Client: The target is a DNA-binding phage zinc finger domain-containing protein from Streptomyces, possibly just one domain of it.

Target sequence: MPETEYTPETVPALNLPAINVPCDACGAKEGAPCTSHSGTRVRKHDVHRARSLARQHADAQAAQTAIV

Starting nanobody, numbered sequentially: EVQLVESGGGLVQAGGSLRLSCAASGRTSSIIIDGWFRQAPGKERTFVARIIVFNGNTYYADSVKGRFTISRDNAKNTVYLQMNSLKPEDTAIYYCAALSLTSIHGSYDYWGQGTQVTVSS

The predicted pose of the binder on its target:
Amino acid sequence: MPETEYTPETVPALNLPAINVPCDACGAKEGAPCTSHSGTRVRKHDVHRARSLARQHADAQAAQTAIV
Amino acid sequence: EVQLVESGGGLVQAGGSLRLSCAASGRTSSIIIDGWFRQAPGKERTFVARIIVFNGNTYYADSVKGRFTISRDNAKNTVYLQMNSLKPEDTAIYYCAALSLTSIHGSYDYWGQGTQVTVSS
Repeated sequence: MPETEYTPETVPALNLPAINVPCDACGAKEGAPCTSHSGTRVRKHDVHRARSLARQHADAQAAQTAIV
Repeated sequence: EVQLVESGGGLVQAGGSLRLSCAASGRTSSIIIDGWFRQAPGKERTFVARIIVFNGNTYYADSVKGRFTISRDNAKNTVYLQMNSLKPEDTAIYYCAALSLTSIHGSYDYWGQGTQVTVSS
């Protein structure tokens, strides 16, 4: 997909907590929305569950090594 | 139970500065304060800034880059937003948002009540 101007008004997924970690499921980079249909459709309202889990795992590991 | 409390909002002239703070109370041991959002009149709440706990990286909406700085004080479990060179279009209710360590991070688990920022010309 060519990079285009996305805004949170047209792509609410840009507001989501996992948007700033990469997605192994679709290859989306930090800050870019997830895609589907072999990269031809931007996921406007969510991210792949793998992306959200990757962020959750990293946050949880950091909390264990830091003092809570 | 868990409450996020924003502070530091107010009325300021264009070109001025404000510093927002977000702190959590209640059962805070499994809570990550992630960043700031804002909601202008008639608009949806949108991302302003994020500081990621696991690597410390910061991210900003294009409209605030170079003017706003997010930071975290781990000892106080508090997140700040330094807002410089304020413009009338920054007028909004600012919310901090937090995640539970035990939830899938597909959306935020906690939001504050919001603090009003009004920038007059």

Consultant: Every structure, gain, loss and neutral result here is computed rather than measured.

Client: For the first trial, evaluate Y59S in the binder's CDR2.

Consultant: It probably underperforms the starting design by far, so Y59 stays. The tyrosine packs against target N20 and hydrogen-bonds to target E30, whereas the serine variant has no reliable pose. Serine is likely too short to do either job.

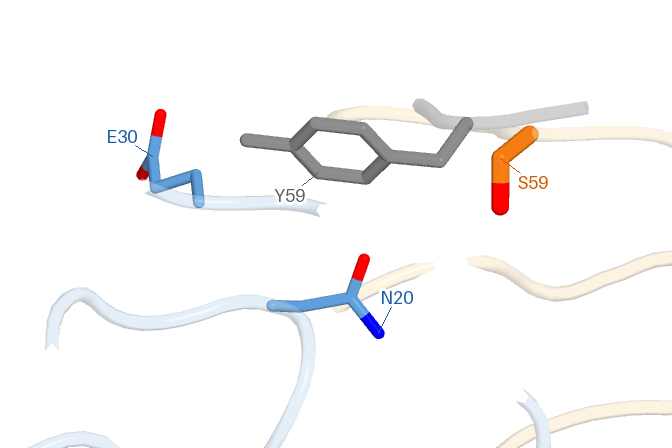
Y59S beside target N20 and E30, with the old side chain gray, the new one orange and target residues blue. These views use one predicted model apiece and draw its polar contacts as dashes; the description keeps to bonds found in a majority of the models.

Client: What would you expect I32T in CDR1, with I104N and Y108I in CDR3, to do to binding?

Consultant: Probably strengthen it, and this becomes the parent sequence, the best so far. I104 lies against target R49, S52 and L53. Asparagine gives up R49 but adds packing on Q56 and hydrogen bonds to Q56 and the S52 backbone, so an amide may suit this partly polar helix face. Positions 32 and 108 keep touching target D59 and P17, respectively. Binder R50 gains packing on target N20, though it and binder H105 lose hydrogen bonds involving backbone atoms. No single mutation can take the credit.

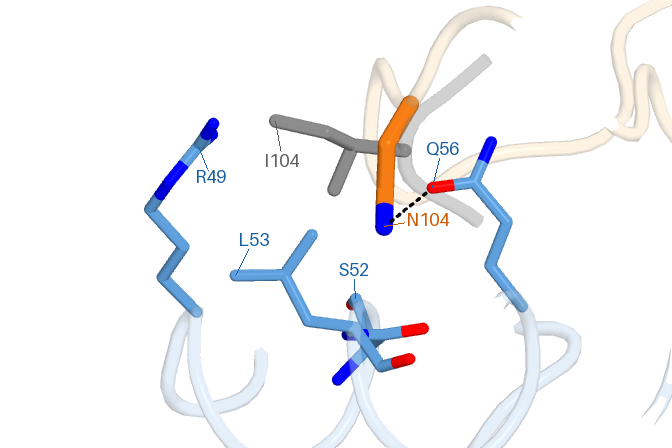
I104N with target R49, S52, L53 and Q56.

Client: If the binder carried Y59N, would binding get stronger?

Consultant: No, it is predicted to weaken sharply, with no dependable pose. Asparagine can hydrogen-bond, but presumably lacks the ring's surface against target N20 and its reach toward E30.

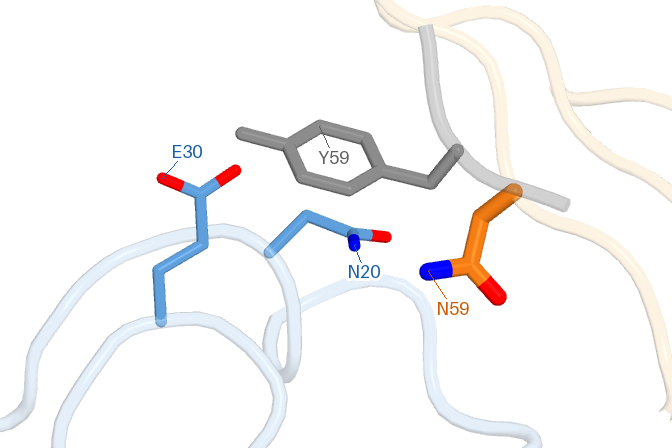
Y59N near target N20 and E30.

Client: Does R50Q in CDR2, with S100G in CDR3, improve affinity?

Consultant: No, predicted affinity drops steeply and the pose becomes uncertain. R50 rests on target P17 and N20 and hydrogen-bonds to N20, which may outweigh its closeness to the like-charged target R55. Glutamine is shorter, while glycine could loosen the backbone that S100 uses to bond with target Q56. Either could be responsible.

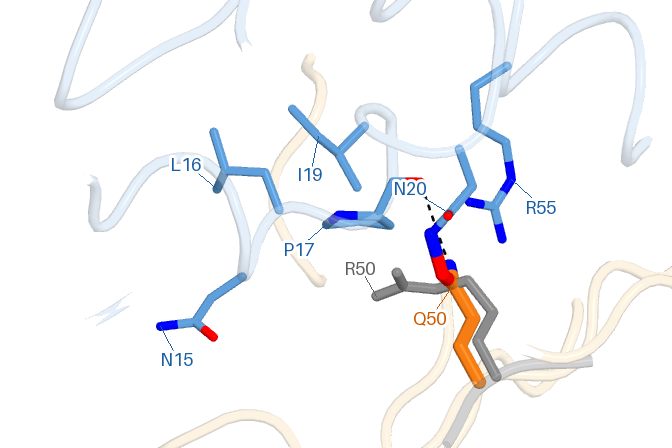
R50Q among target N15, L16, P17, N20 and R55.

Client: Is D34N in CDR1, with L99I and N104V in CDR3, a gain or a loss?

Consultant: Seemingly a large loss, with no convincing complex modelled. Neutralizing D34 removes its salt bridge to target R55, valine cannot make N104's side-chain hydrogen bonds, and isoleucine reshapes L99's packing on target P17 and R55. Their separate costs are unknown.

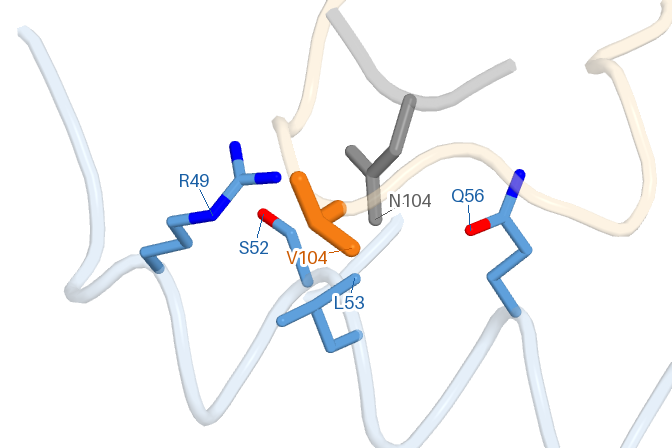
N104V laid onto the earlier design's pose, with target R49, S52, L53 and Q56.

Client: After T102V in CDR3, does binding go down?

Consultant: No, it stays level in the prediction, and the parent sequence is kept. Threonine and the similarly sized valine both just graze target Q56, so the hydroxyl seems to matter little. A new backbone hydrogen bond from binder N104 to target R49 brings no evident benefit.

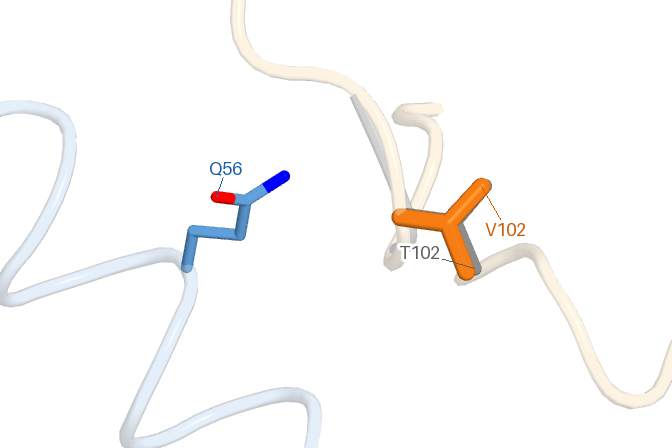
T102V next to target Q56.

Client: How does I52F in CDR2, with G106A in CDR3, compare with the parent sequence?

Consultant: It probably outperforms it, and both mutations are carried forward. I52 packs only on target N20, while phenylalanine also covers V21 and R55, contacts that binder F54 gives up. A broad ring plausibly suits the valine and the arginine's long side chain. Elsewhere, binder N104 gains a backbone bond to target S52, and binder R50 loses packing on N20. Position 106 brushes target L16, P17 and S52 before and after, though alanine might stiffen the loop and share the credit.

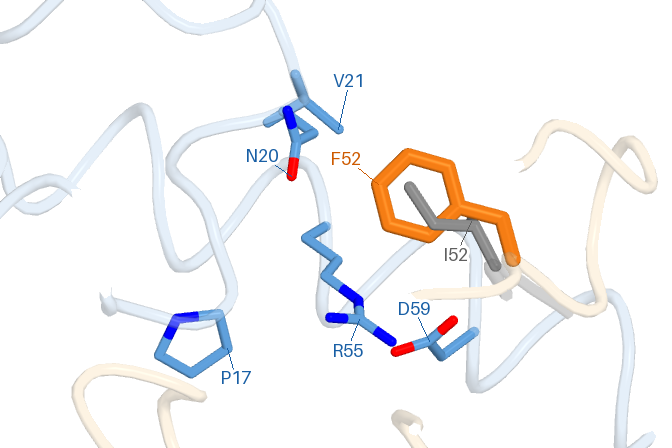
I52F with target P17, N20, V21, R55 and D59.

Client: What should T102V, S103L and I108R, all in CDR3, do to binding?

Consultant: Probably weaken it greatly, leaving no trustworthy pose. Positions 102 and 103 hardly touch target Q56, and T102V alone was neutral earlier. I suspect I108R, which trades nonpolar packing on target P17 for a positive charge near target R55, but S103L is not ruled out.

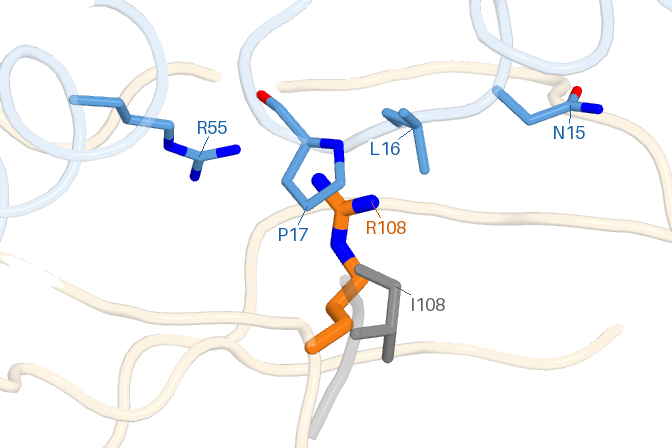
I108R laid onto the earlier design's pose, with target N15, L16, P17 and R55.

Client: Would S29G in CDR1, with Y59D, make binding stronger?

Consultant: No, it is expected to become far weaker, without a settled pose. S29 has no lasting target contact. Aspartate removes Y59's packing on target N20 and E30 and its hydrogen bond to E30, making it the likelier cause.

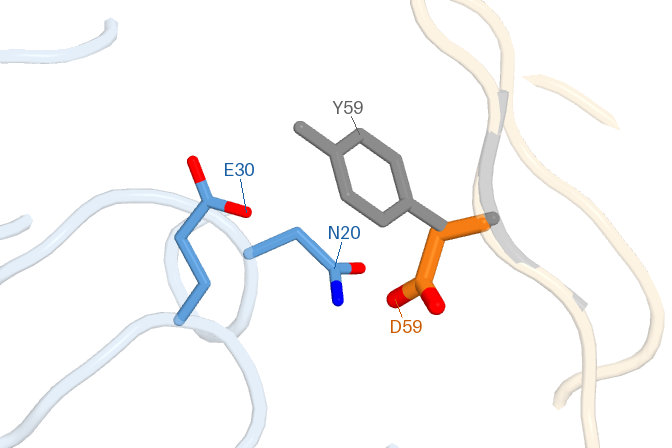
Y59D laid onto the earlier design's pose, with target N20 and E30.

Client: Does H105Y in CDR3 improve affinity?

Consultant: Yes, predicted affinity improves, giving a new parent sequence. Histidine packs on target Q56 and D59 and hydrogen-bonds to D59. Tyrosine keeps all that, adds packing on S52 and R55, and makes a backbone bond to S52 as binder N104 loses one. Binder R50 also regains its bonds to the target backbone at N15 and L16. The larger ring appears to span more of the helix while still offering D59 a polar partner.

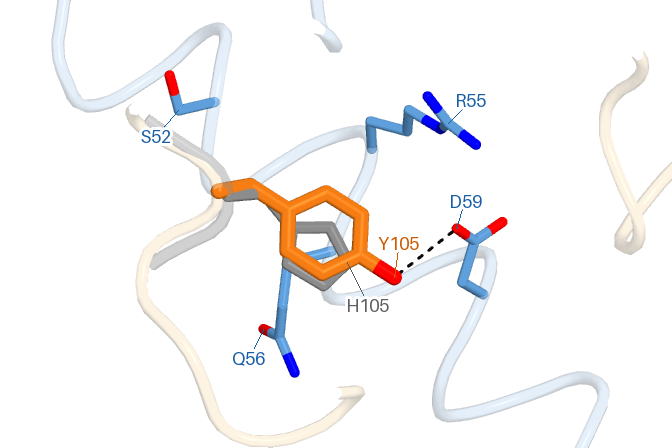
H105Y against target S52, R55, Q56 and D59.

Client: Is D34H with S103K and N104H a gain or a loss?

Consultant: Seemingly a heavy loss, with no credible pose. S103 only skims target Q56, and N104 now only skims target S52 and L53. Histidine at 34 lacks the negative charge that pairs with target R55, my leading explanation, although the added lysine may also be unwelcome near the target's arginines.

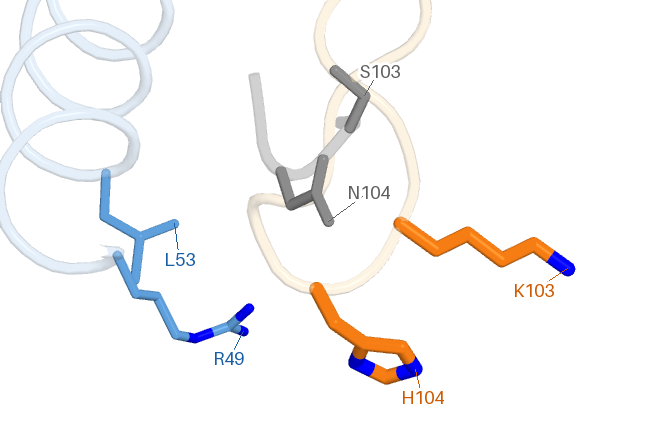
N104H and S103K laid onto the earlier design's pose, with target R49 and L53.

Client: With L99S, L101S and N104K in CDR3, does binding go down?

Consultant: Yes, it goes far down in the prediction, and the pose is unresolved. L99 packs on target P17, while L101 packs on target D59 and bonds to Q56 through its backbone. Two serines would strip away much of that nonpolar surface, and lysine puts a positive charge near target R49 at an otherwise marginal position.

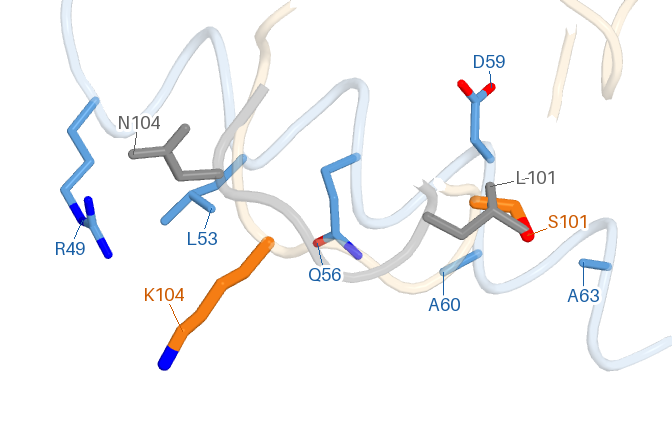
L101S and N104K laid onto the earlier design's pose, with target R49, L53, Q56, D59 and A63.

Client: Evaluate Y59R against the parent sequence.

Consultant: It probably underperforms by a wide margin, with no reliable pose. Here Y59 packs on target N20 without the E30 hydrogen bond. Arginine has length and a charge opposite to E30's, but apparently neither replaces the aromatic ring.

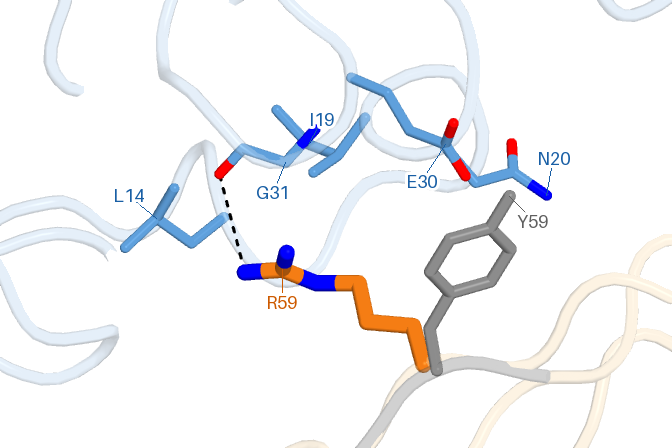
Y59R with target L14, I19, N20, E30 and G31.

Client: What do you expect from D34E, L99I and I108K?

Consultant: Probably much weaker binding, with no firm placement on the target. Glutamate keeps the charge, but its extra length may misalign the salt bridge to target R55. L99 and I108 both pack on target P17, and one changes shape while the other becomes charged. The blame cannot be divided.

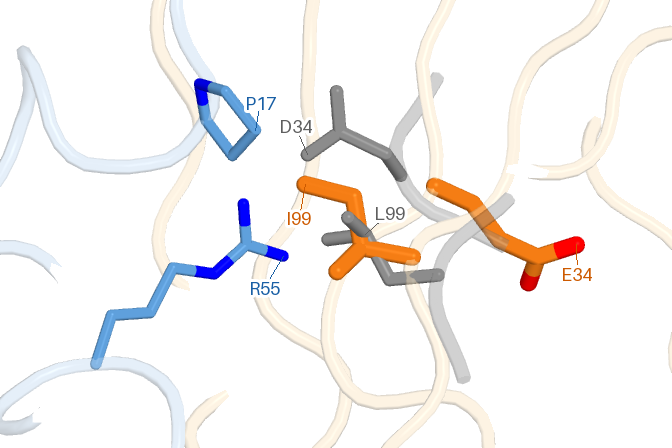
L99I and D34E laid onto the earlier design's pose, with target P17 and R55.

Client: Would Y59I with L101Y strengthen binding?

Consultant: No, it is predicted to weaken severely, again without a dependable pose. Isoleucine offers target N20 a branched surface in place of a flat ring. Tyrosine at 101 may also crowd the target helix, where leucine packs on D59 and bonds through its backbone to Q56.

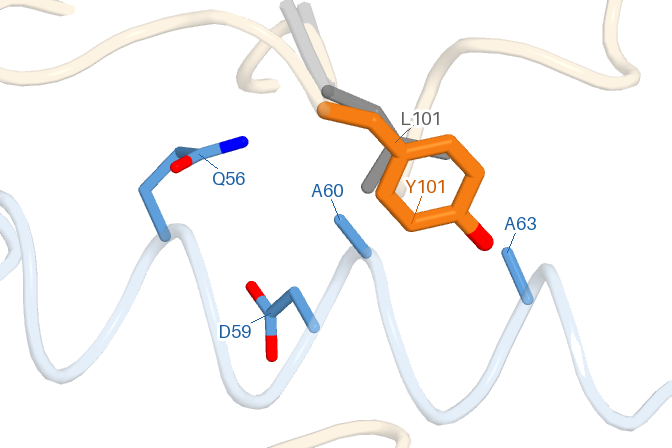
L101Y laid onto the earlier design's pose, with target Q56, D59, A60 and A63.

Client: Does Y59D alone improve affinity?

Consultant: No, computed affinity falls sharply and no clear pose emerges, even without S29G. Repulsion from target E30 may contribute, but neutral and positive replacements also fare badly, pointing to the lost ring against target N20.

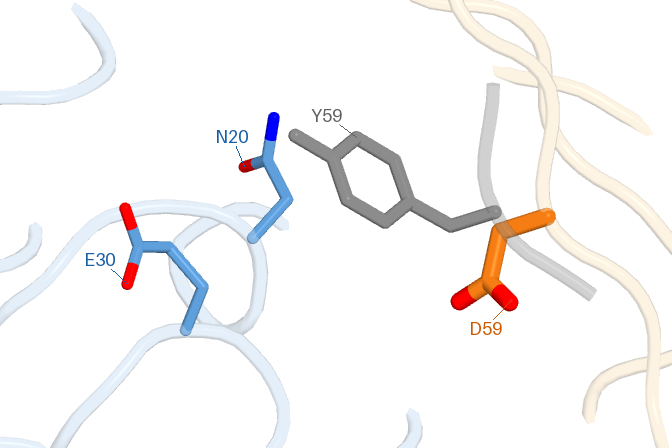
Y59D beside target N20 and E30.

Client: Is R50W with F52D in CDR2 a gain or a loss?

Consultant: Seemingly a major loss, with no convincing pose. Tryptophan is unlikely to reproduce R50's hydrogen bonds to target N20 and the N15 and L16 backbone. Aspartate might attract target R55, but gives up F52's packing on N20, V21 and R55.

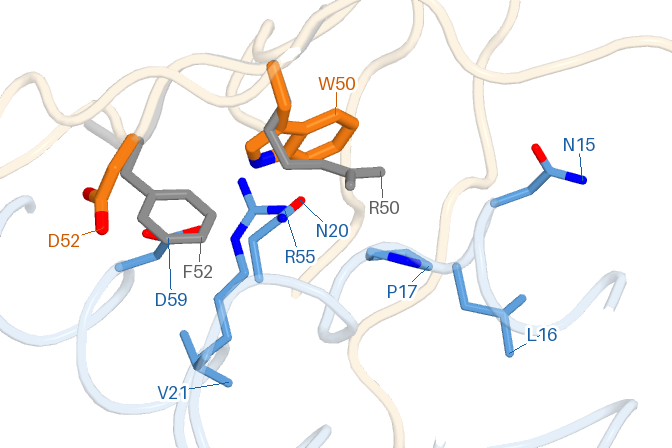
R50W and F52D laid onto the earlier design's pose, with target N15, L16, P17, N20, V21 and R55.

Client: Which design is best overall?

Consultant: The one carrying I32T, I52F, I104N, H105Y, G106A and Y108I, predicted to bind far better than the start, with a confidently modelled interface.

Final sequence: EVQLVESGGGLVQAGGSLRLSCAASGRTSSITIDGWFRQAPGKERTFVARIFVFNGNTYYADSVKGRFTISRDNAKNTVYLQMNSLKPEDTAIYYCAALSLTSNYASIDYWGQGTQVTVSS

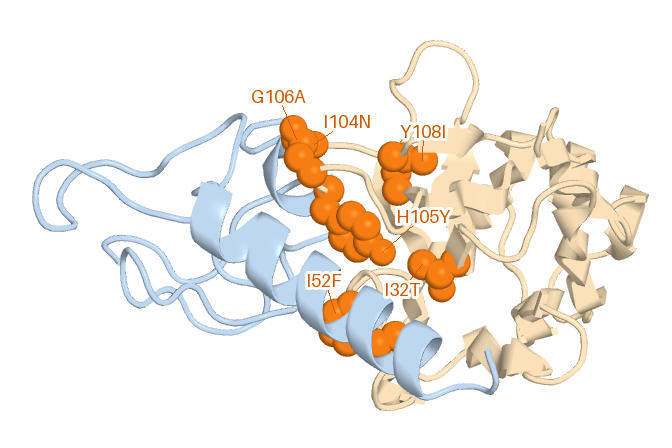
The whole final complex, with the target pale blue, the binder pale orange and side chains that differ from the start as orange spheres.

Client: What does this target want from a binder?

Consultant: The predictions favor aromatic rings at binder 59 against target N20, at 52 across target N20, V21 and R55, and at 105, where tyrosine spans the target helix from S52 to D59. Y59 and Y105 have the clearest support, from single mutations.

With less certainty, they favor keeping D34 paired with target R55, R50 bonded to the target's N15 to N20 loop, nonpolar L99 and I108 on target P17, and L101 on target D59. Binder V53 and F54 also cover D59, and framework F37 and F47 pack on target N15, though none of these was varied.

Position 102 appears to accept threonine or valine. The predictions argue against replacing Y59 with small, branched or charged residues and, more tentatively, against disturbing the salt bridge, shrinking the CDR3 leucines or adding positive charge to CDR3.